Client: A phenylalanine on a target helix lies at the heart of this site. The target is a methyltransferase family protein from Tolypothrix bouteillei, and the binder is a nanobody.

Target: MENQSRTPSPALFLSTVNAYQRTAAIKAAIELDVFTAIGSGVEEATSLAQKCQTSERGMRILCDYLAIAGFLIKEAGGYKLTPDSAMFLVPSSKAYVGSTIEFILSPSITNAFDNLSTAVRQGNCNVSYRNPGARASSVGQVC

Starting nanobody: DVQLQASGGGSVQAGGSLRLSCVASQNILDFFFVGWYRQVPGSQRERVALIVEENAYYAGSVEGRFTISRDNAKNSIYLQMNNLKPEDSAVYYCRAQSYGDYWGQGTQVTVSS

Co-folded model of the target and the binder:
């Protein structure tokens, strides 16, 4: 437990700039049905690659990254789902939320953010990002 | 367990407005995702609007015309629908997801030209 000011660090910047890698990895895993395959008992990279119709090297890289990111647990011999991934990222679960990526990560939304600096400069609000609560604390629209 | 009651549909002329309401039987802050979907007969149910945490997301076809909101005190989710077009005619369903997946019964919106 530390009560003193910390030295300035680029950590927030670096983690923010690199966040697209986590987004891309989770999107790929959902599109390839990786969580489904692991949840059904297919836990080794070679078997996962066969089940999901990918290269073994690609599957190993993806699943290793997902383990580092906290979506999988890497054990000797393979990968297992975390409790969170089992609950929310396997389609047979009543709490499955993976399909929301089709909406949240659609090209229309992601492309609007690619042009954010232009929108800010011109005052064109091309990104719709609203705080939907009764008490609005932020606006997702840039003007 | 969780019940969602949708209302506010009706008939309106093109260019008109409607406000849909969905009342939940529990605190709406307990849901991870709340949203509105619509379905035209013979088609799949499509996403219209979604609230995730503090952010709202919209289908491109309704962007700038529809606004999703919630009133936590009333356990209610709303869809304000402005500048309605005949293409917006559908049955509208509210949805709420937590550890379970819950749907309202639907409310018909009909927009005449």
């Amino acid at each position: 437990m530390e009560n003193q000011s910390r030295t300035p660090s680029p950590a927030l910047f670096l983690s923010t700039v690199n966040a697209y890698q986590r987004t891309a990895a989770i999107k790929a895993a959902i599109e390839l049905d990786v969580f489904t395959a692991i949840g059904s008992g297919v836990e080794e990279a070679t078997s996962l690659a066969q089940k999901c119709q990918t290269s073994e090297r690609g599957m190993r890289i993806l699943c290793d990254y997902l383990a580092i990111a906290g979506f999988l647990i890497k054990e000797a011999g393979g990968y297992k789902l975390t409790p969170d991934s089992a609950m929310f990222l396997v389609p047979s679960s009543k709490a499955y939320v993976g399909s929301t990526i089709e909406f949240i990560l659609s090209p229309s939304i992601t492309n609007a953010f690619d042009n954010l600096s232009t929108a800010v400069r011109q005052g064109n609000c091309n990104v719709s990002y609203r705080n939907p609560g009764a008490r609005a604390s932020s606006v997702g629209q840039v003007c | 367990d969780v019940q969602l009651q949708a209302s506010g549909g009706g008939s309106v002329q093109a260019g008109g407005s409607l406000r849909l309401s969905c009342v939940a039987s529990q605190n709406i802050l307990d849901f991870f995702f709340v949203g509105w979907y619509r379905q035209v007969p013979g088609s799949q149910r499509e996403r219209v609007a979604l609230i995730v945490e503090e952010n709202a997301y919209y289908a491109g076809s309704v962007e700038g015309r529809f606004t999703i909101s919630r009133d936590n005190a009333k356990n209610s989710i709303y869809l304000q629908m402005n500048n309605l077009k005949p293409e917006d005619s559908a049955v509208y369903y509210c949805r709420a997801q937590s550890y379970g997946d819950y749907w309202g019964q639907g409310t018909q919106v009909t927009v005449s030209s």

How do they meet?

Consultant: Numbering each chain sequentially, that residue is target Phe103, which the binder meets with Arg47, Leu50, Tyr57 and Ala59. At a second patch, binder Tyr99 rests against target Met87 and Phe88. All structures and binding effects here are computed, reflecting a prediction model's view of the interface rather than measurements.

Client: With the starting design as the reference, what does G100E do?

Consultant: Predicted affinity is about the same. Gly100 in CDR3 grazes target Lys94, and glutamate finds no lasting partner despite that opposite charge. The reference stays.

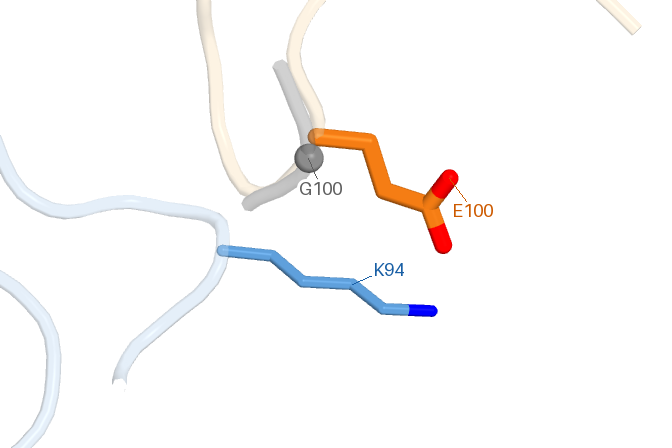
G100E beside target Lys94, with the old residue gray, the new one orange and the target blue. Here and below, any dashes link polar atoms that lie close in one sampled model; the text counts only contacts that most of the models share.

Client: What about V52L with S98I?

Consultant: Predicted affinity is far lower, and the variant cannot be placed reliably. In the reference, CDR2's Val52 brushes target Ile104, while CDR3's Ser98 skims target Phe88 and Ala95. Larger side chains may crowd these spots, but their effects cannot be separated. Neither is kept.

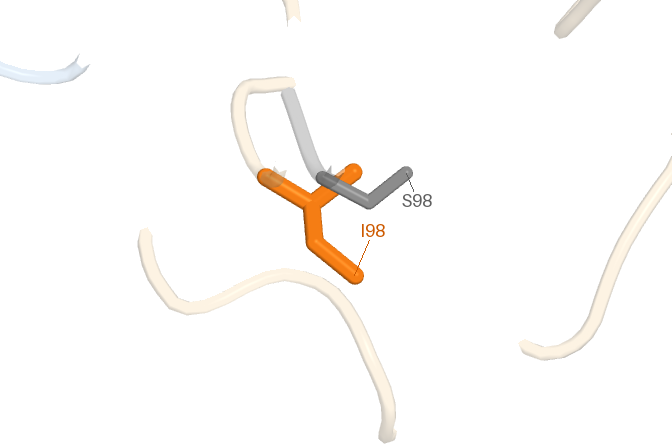
S98I, with no target residue near enough to draw.

Client: And E54D plus Y57S?

Consultant: This variant has much lower predicted affinity and no dependable pose, so it is dropped. In CDR2, Glu54 only skirts the target loop around Arg130, whereas Tyr57 covers target Phe103, Ile104 and Ile109. Losing that ring from a hydrophobic patch is the likelier cause.

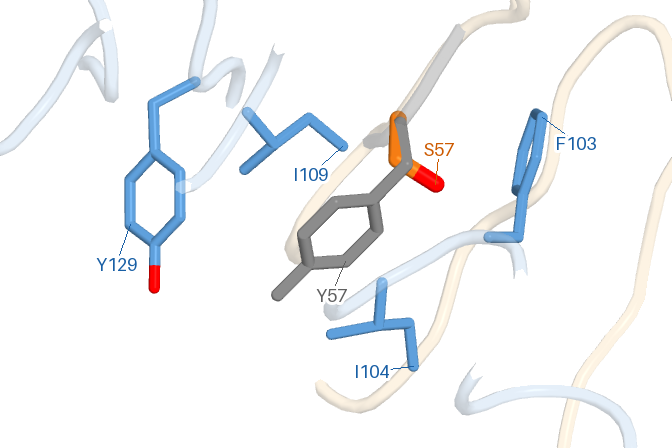
Y57S laid onto the reference pose, with target Phe103, Ile104, Ile109 and Tyr129.

Client: How does F33E with Y58F fare?

Consultant: Predicted affinity is higher, making this the new reference. In CDR1, Phe33 lies against target Val97; Glu33 instead contacts target Thr100 and hydrogen-bonds to it, a natural pairing of carboxylate and hydroxyl. Binder position 58 grazes target Phe103 with either ring. The pose shifts, bringing binder Val52 against target Ile104. The Glu33 bond plausibly helps, though neither mutation appears alone.

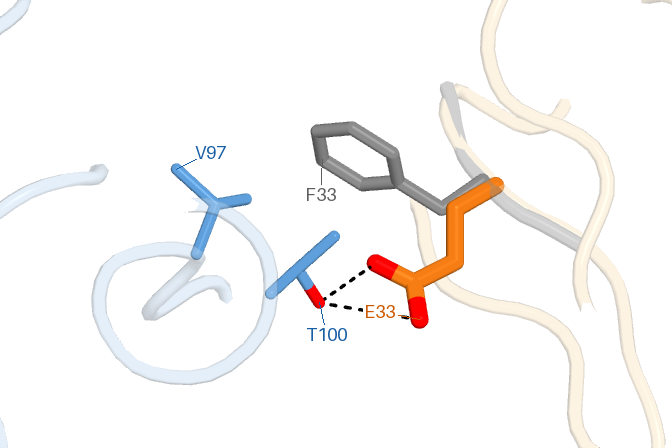
F33E with target Val97 and Thr100.

Client: What happens with L50I?

Consultant: It raises predicted affinity and joins the reference. Both CDR2 side chains sit against target Phe103, but framework Arg47 now gains contact with target Ser99 and a hydrogen bond to Thr100, while binder Gln97 loses one to target Ala95. Isoleucine branches nearer the backbone, which may let the arginine settle better.

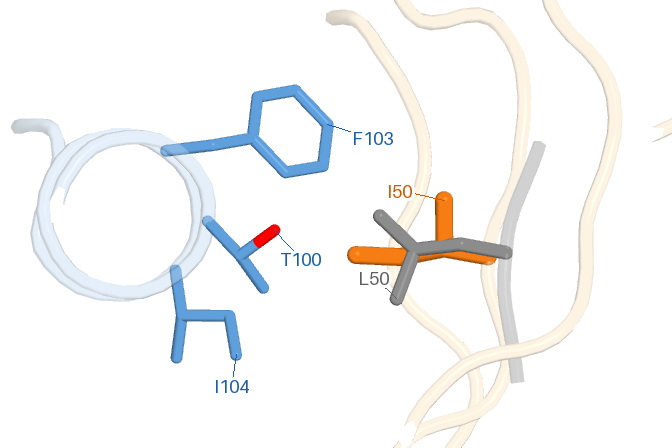
L50I with target Thr100, Phe103 and Ile104.

Client: Q97P together with Y99F?

Consultant: Predicted affinity falls sharply, with no credible pose, so the reference holds. In CDR3, Gln97 hydrogen-bonds to the backbone of target Lys94 and Tyr96, and Tyr99 leans on target Met87 and Phe88. Proline cannot donate hydrogen bonds and constrains the loop, making it the stronger suspect.

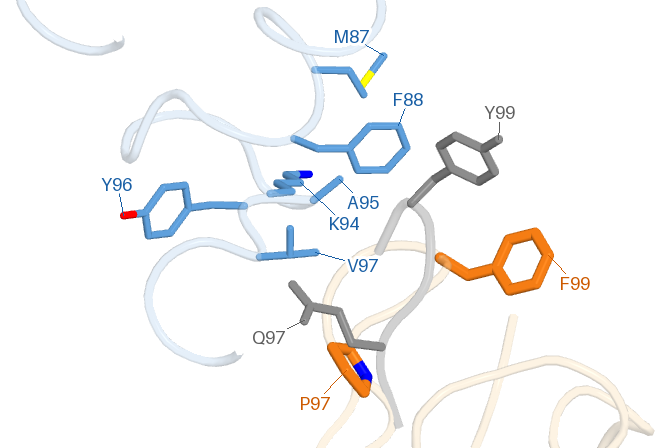
Q97P and Y99F overlaid on the reference pose, with target Met87, Phe88 and Lys94 through Val97.

Client: What do V52I and E54D give?

Consultant: Lower predicted affinity, and neither is retained. The pose moves, and binder Ile52 only brushes target Thr100 and Ile104, where valine nestles against Ile104. Binder Asp54 picks up faint contacts with target Tyr129 and Val139, where glutamate has no steady partner. Extra bulk at 52 may spoil the fit.

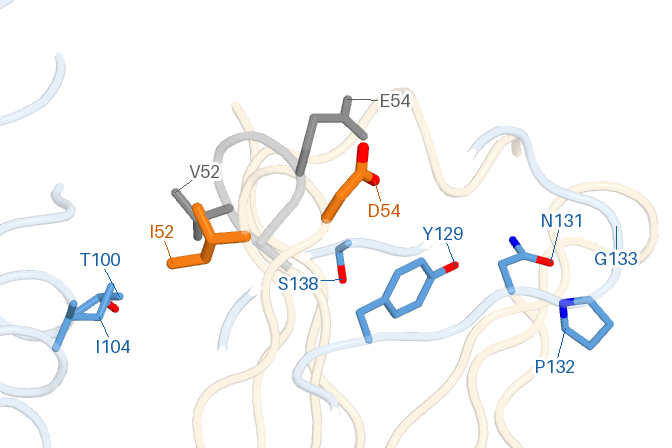
V52I and E54D with target residues including Thr100, Ile104 and Tyr129.

Client: And Y57H with Y99V?

Consultant: Predicted affinity is far below that of the reference, which stays. The variant has no trustworthy pose. Each binder tyrosine covers a hydrophobic patch, around target Phe103 and Phe88 respectively. Histidine is smaller and more polar, and valine has less reach, so both patches may suffer.

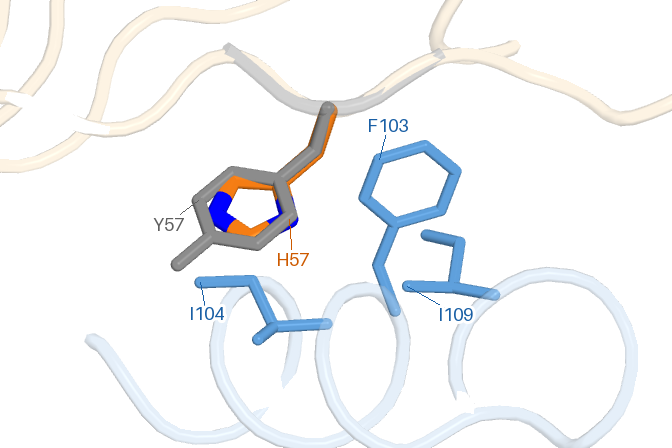
Y57H on the reference pose, with target Phe103, Ile104 and Ile109.

Client: How about I50V and Y99F?

Consultant: The pair leaves predicted affinity much lower and the pose uncertain, and is discarded. Valine trims a carbon from the side chain meeting target Phe103, while phenylalanine removes a hydroxyl beside target Met87 and Phe88. This variant alone cannot say which matters.

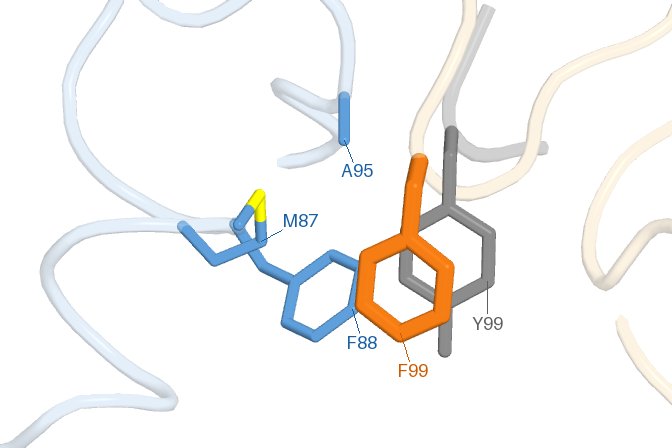
Y99F with target Met87, Phe88 and Ala95.

Client: What comes of Y57H with F58I?

Consultant: Predicted affinity is far lower, with no reliable placement, so neither carries forward. Binder Phe58 only skims target Phe103 and Ile109, whereas Tyr57 lies firmly against them. Three variants replacing Tyr57 now fare badly, suggesting that it matters, although each includes another mutation.

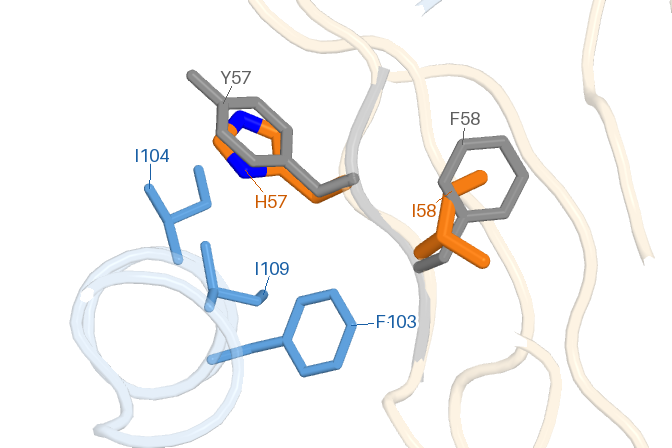
Y57H and F58I superposed on the reference pose, with target Phe103, Ile104 and Ile109.

Client: N55W plus A59F?

Consultant: These lower predicted affinity greatly and are set aside. In CDR2, Asn55 has no stable target contact and Ala59 just reaches target Phe103. The variant has no convincing pose, perhaps because one or both large rings lack room.

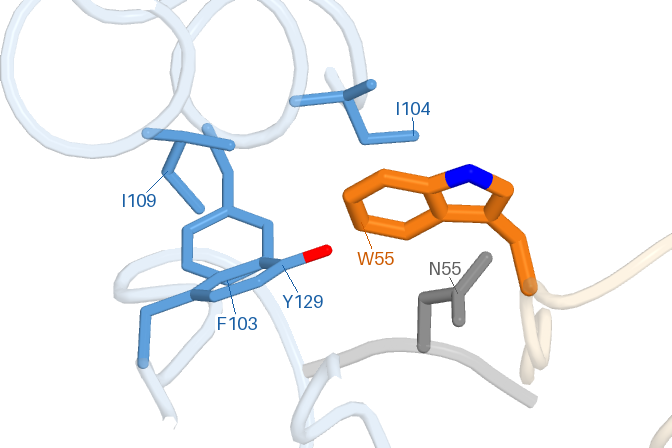
N55W with target Phe103, Ile104, Ile109 and Tyr129.

Client: What does Y99F do alone?

Consultant: Predicted affinity is essentially unchanged, and the reference keeps tyrosine. The pose shifts and binder Glu54 meets target Arg130, but the ring still covers target Met87 and Phe88. The hydroxyl therefore seems dispensable, which points to Q97P and I50V as the likely problems in the earlier pairs.

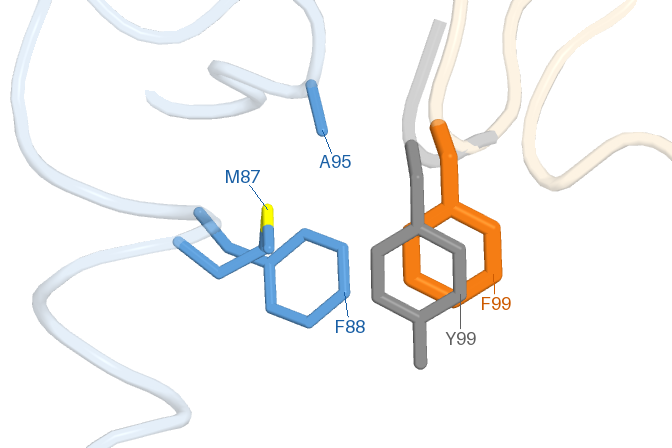
Y99F beside target Met87, Phe88 and Ala95.

Client: And L29S with A56F?

Consultant: Predicted affinity is higher, and both enter the reference. Position 29 in CDR1 has no steady contact either way. In CDR2, Phe56 reaches target Arg130, which alanine does not, and aromatic rings pair well with arginine's flat, charged group. As the pose adjusts, binder Arg47 gains a hydrogen bond to the backbone of target Ser99. Phe56 is the likelier contributor, though it is not isolated.

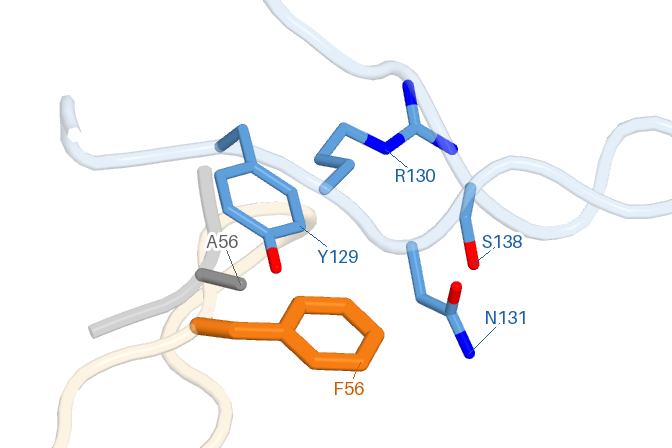
A56F with target Tyr129, Arg130, Asn131 and Ser138.

Client: What is the effect of I50M?

Consultant: Much lower predicted affinity, so isoleucine stays. Methionine still meets target Phe103, but the pose changes. Binder Glu33 gains packing against target Thr100, while binder Arg47 loses its packing against target Ser99 and Thr100 and its hydrogen bond to the latter. Shape at position 50 seems to govern how that arginine sits.

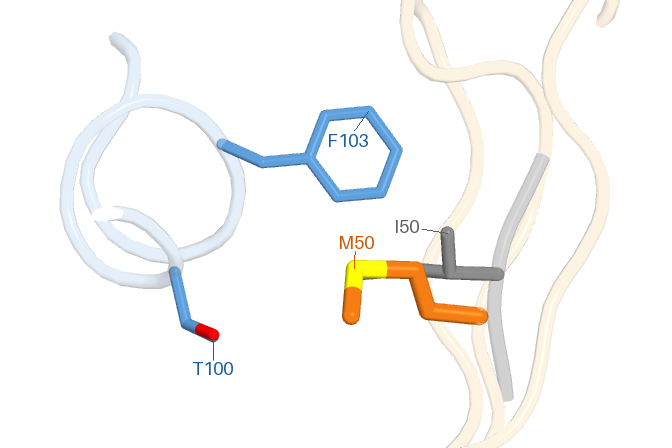
I50M with target Thr100 and Phe103.

Client: How about E33Y with E54F?

Consultant: Predicted affinity drops steeply, no clear pose emerges, and the reference stands. There, binder Glu33 hydrogen-bonds to target Thr100 and binder Glu54 forms a salt bridge with target Arg130. The rings remove both carboxylates and add bulk, and either mutation could be responsible.

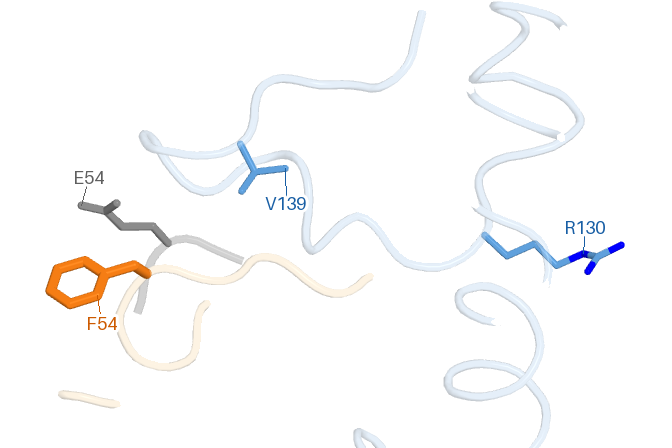
E54F with target Arg130 and Val139.

Client: Which design is best overall?

Consultant: The one carrying L29S, F33E, L50I, A56F and Y58F. Its predicted affinity is far higher than the starting design's, and its interface is modelled with confidence.

Its sequence: DVQLQASGGGSVQAGGSLRLSCVASQNISDFFEVGWYRQVPGSQRERVAIIVEENFYFAGSVEGRFTISRDNAKNSIYLQMNNLKPEDSAVYYCRAQSYGDYWGQGTQVTVSS

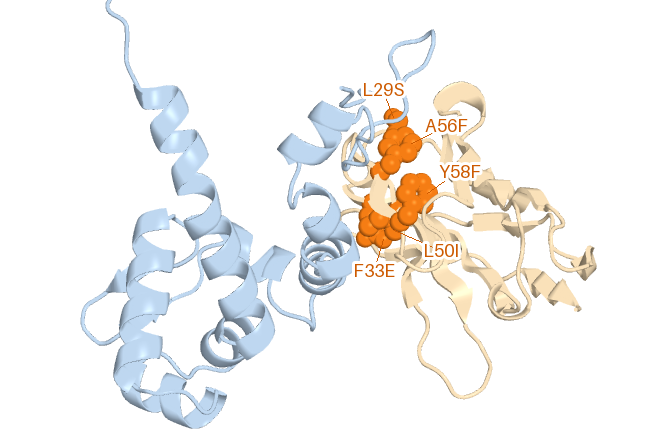
The whole complex, with the target pale blue, the binder pale orange and the mutated side chains as orange spheres.

Client: So what does this target want from a binder?

Consultant: The predictions favor closely fitted hydrophobic cover for target Phe103, Ile104 and Ile109, supplied by binder Ile50, Val52 and Tyr57. The target's Met87 and Phe88 patch takes aromatic rings, from binder Phe32 and either tyrosine or phenylalanine at 99.

Polar contacts complete the favored interface: binder Arg47 to target Ser99 and Thr100, binder Glu33 to target Thr100, and binder Gln97 to the target backbone. Target Arg130 accepts a ring at binder position 56 and an acid at 54.

The predictions argue against methionine at binder position 50. Less certainly, because the evidence comes from paired mutations, they also disfavor valine there, smaller residues at 57, proline at 97, extra bulk at 52, and large rings added together at 55 and 59 or at 33 and 54.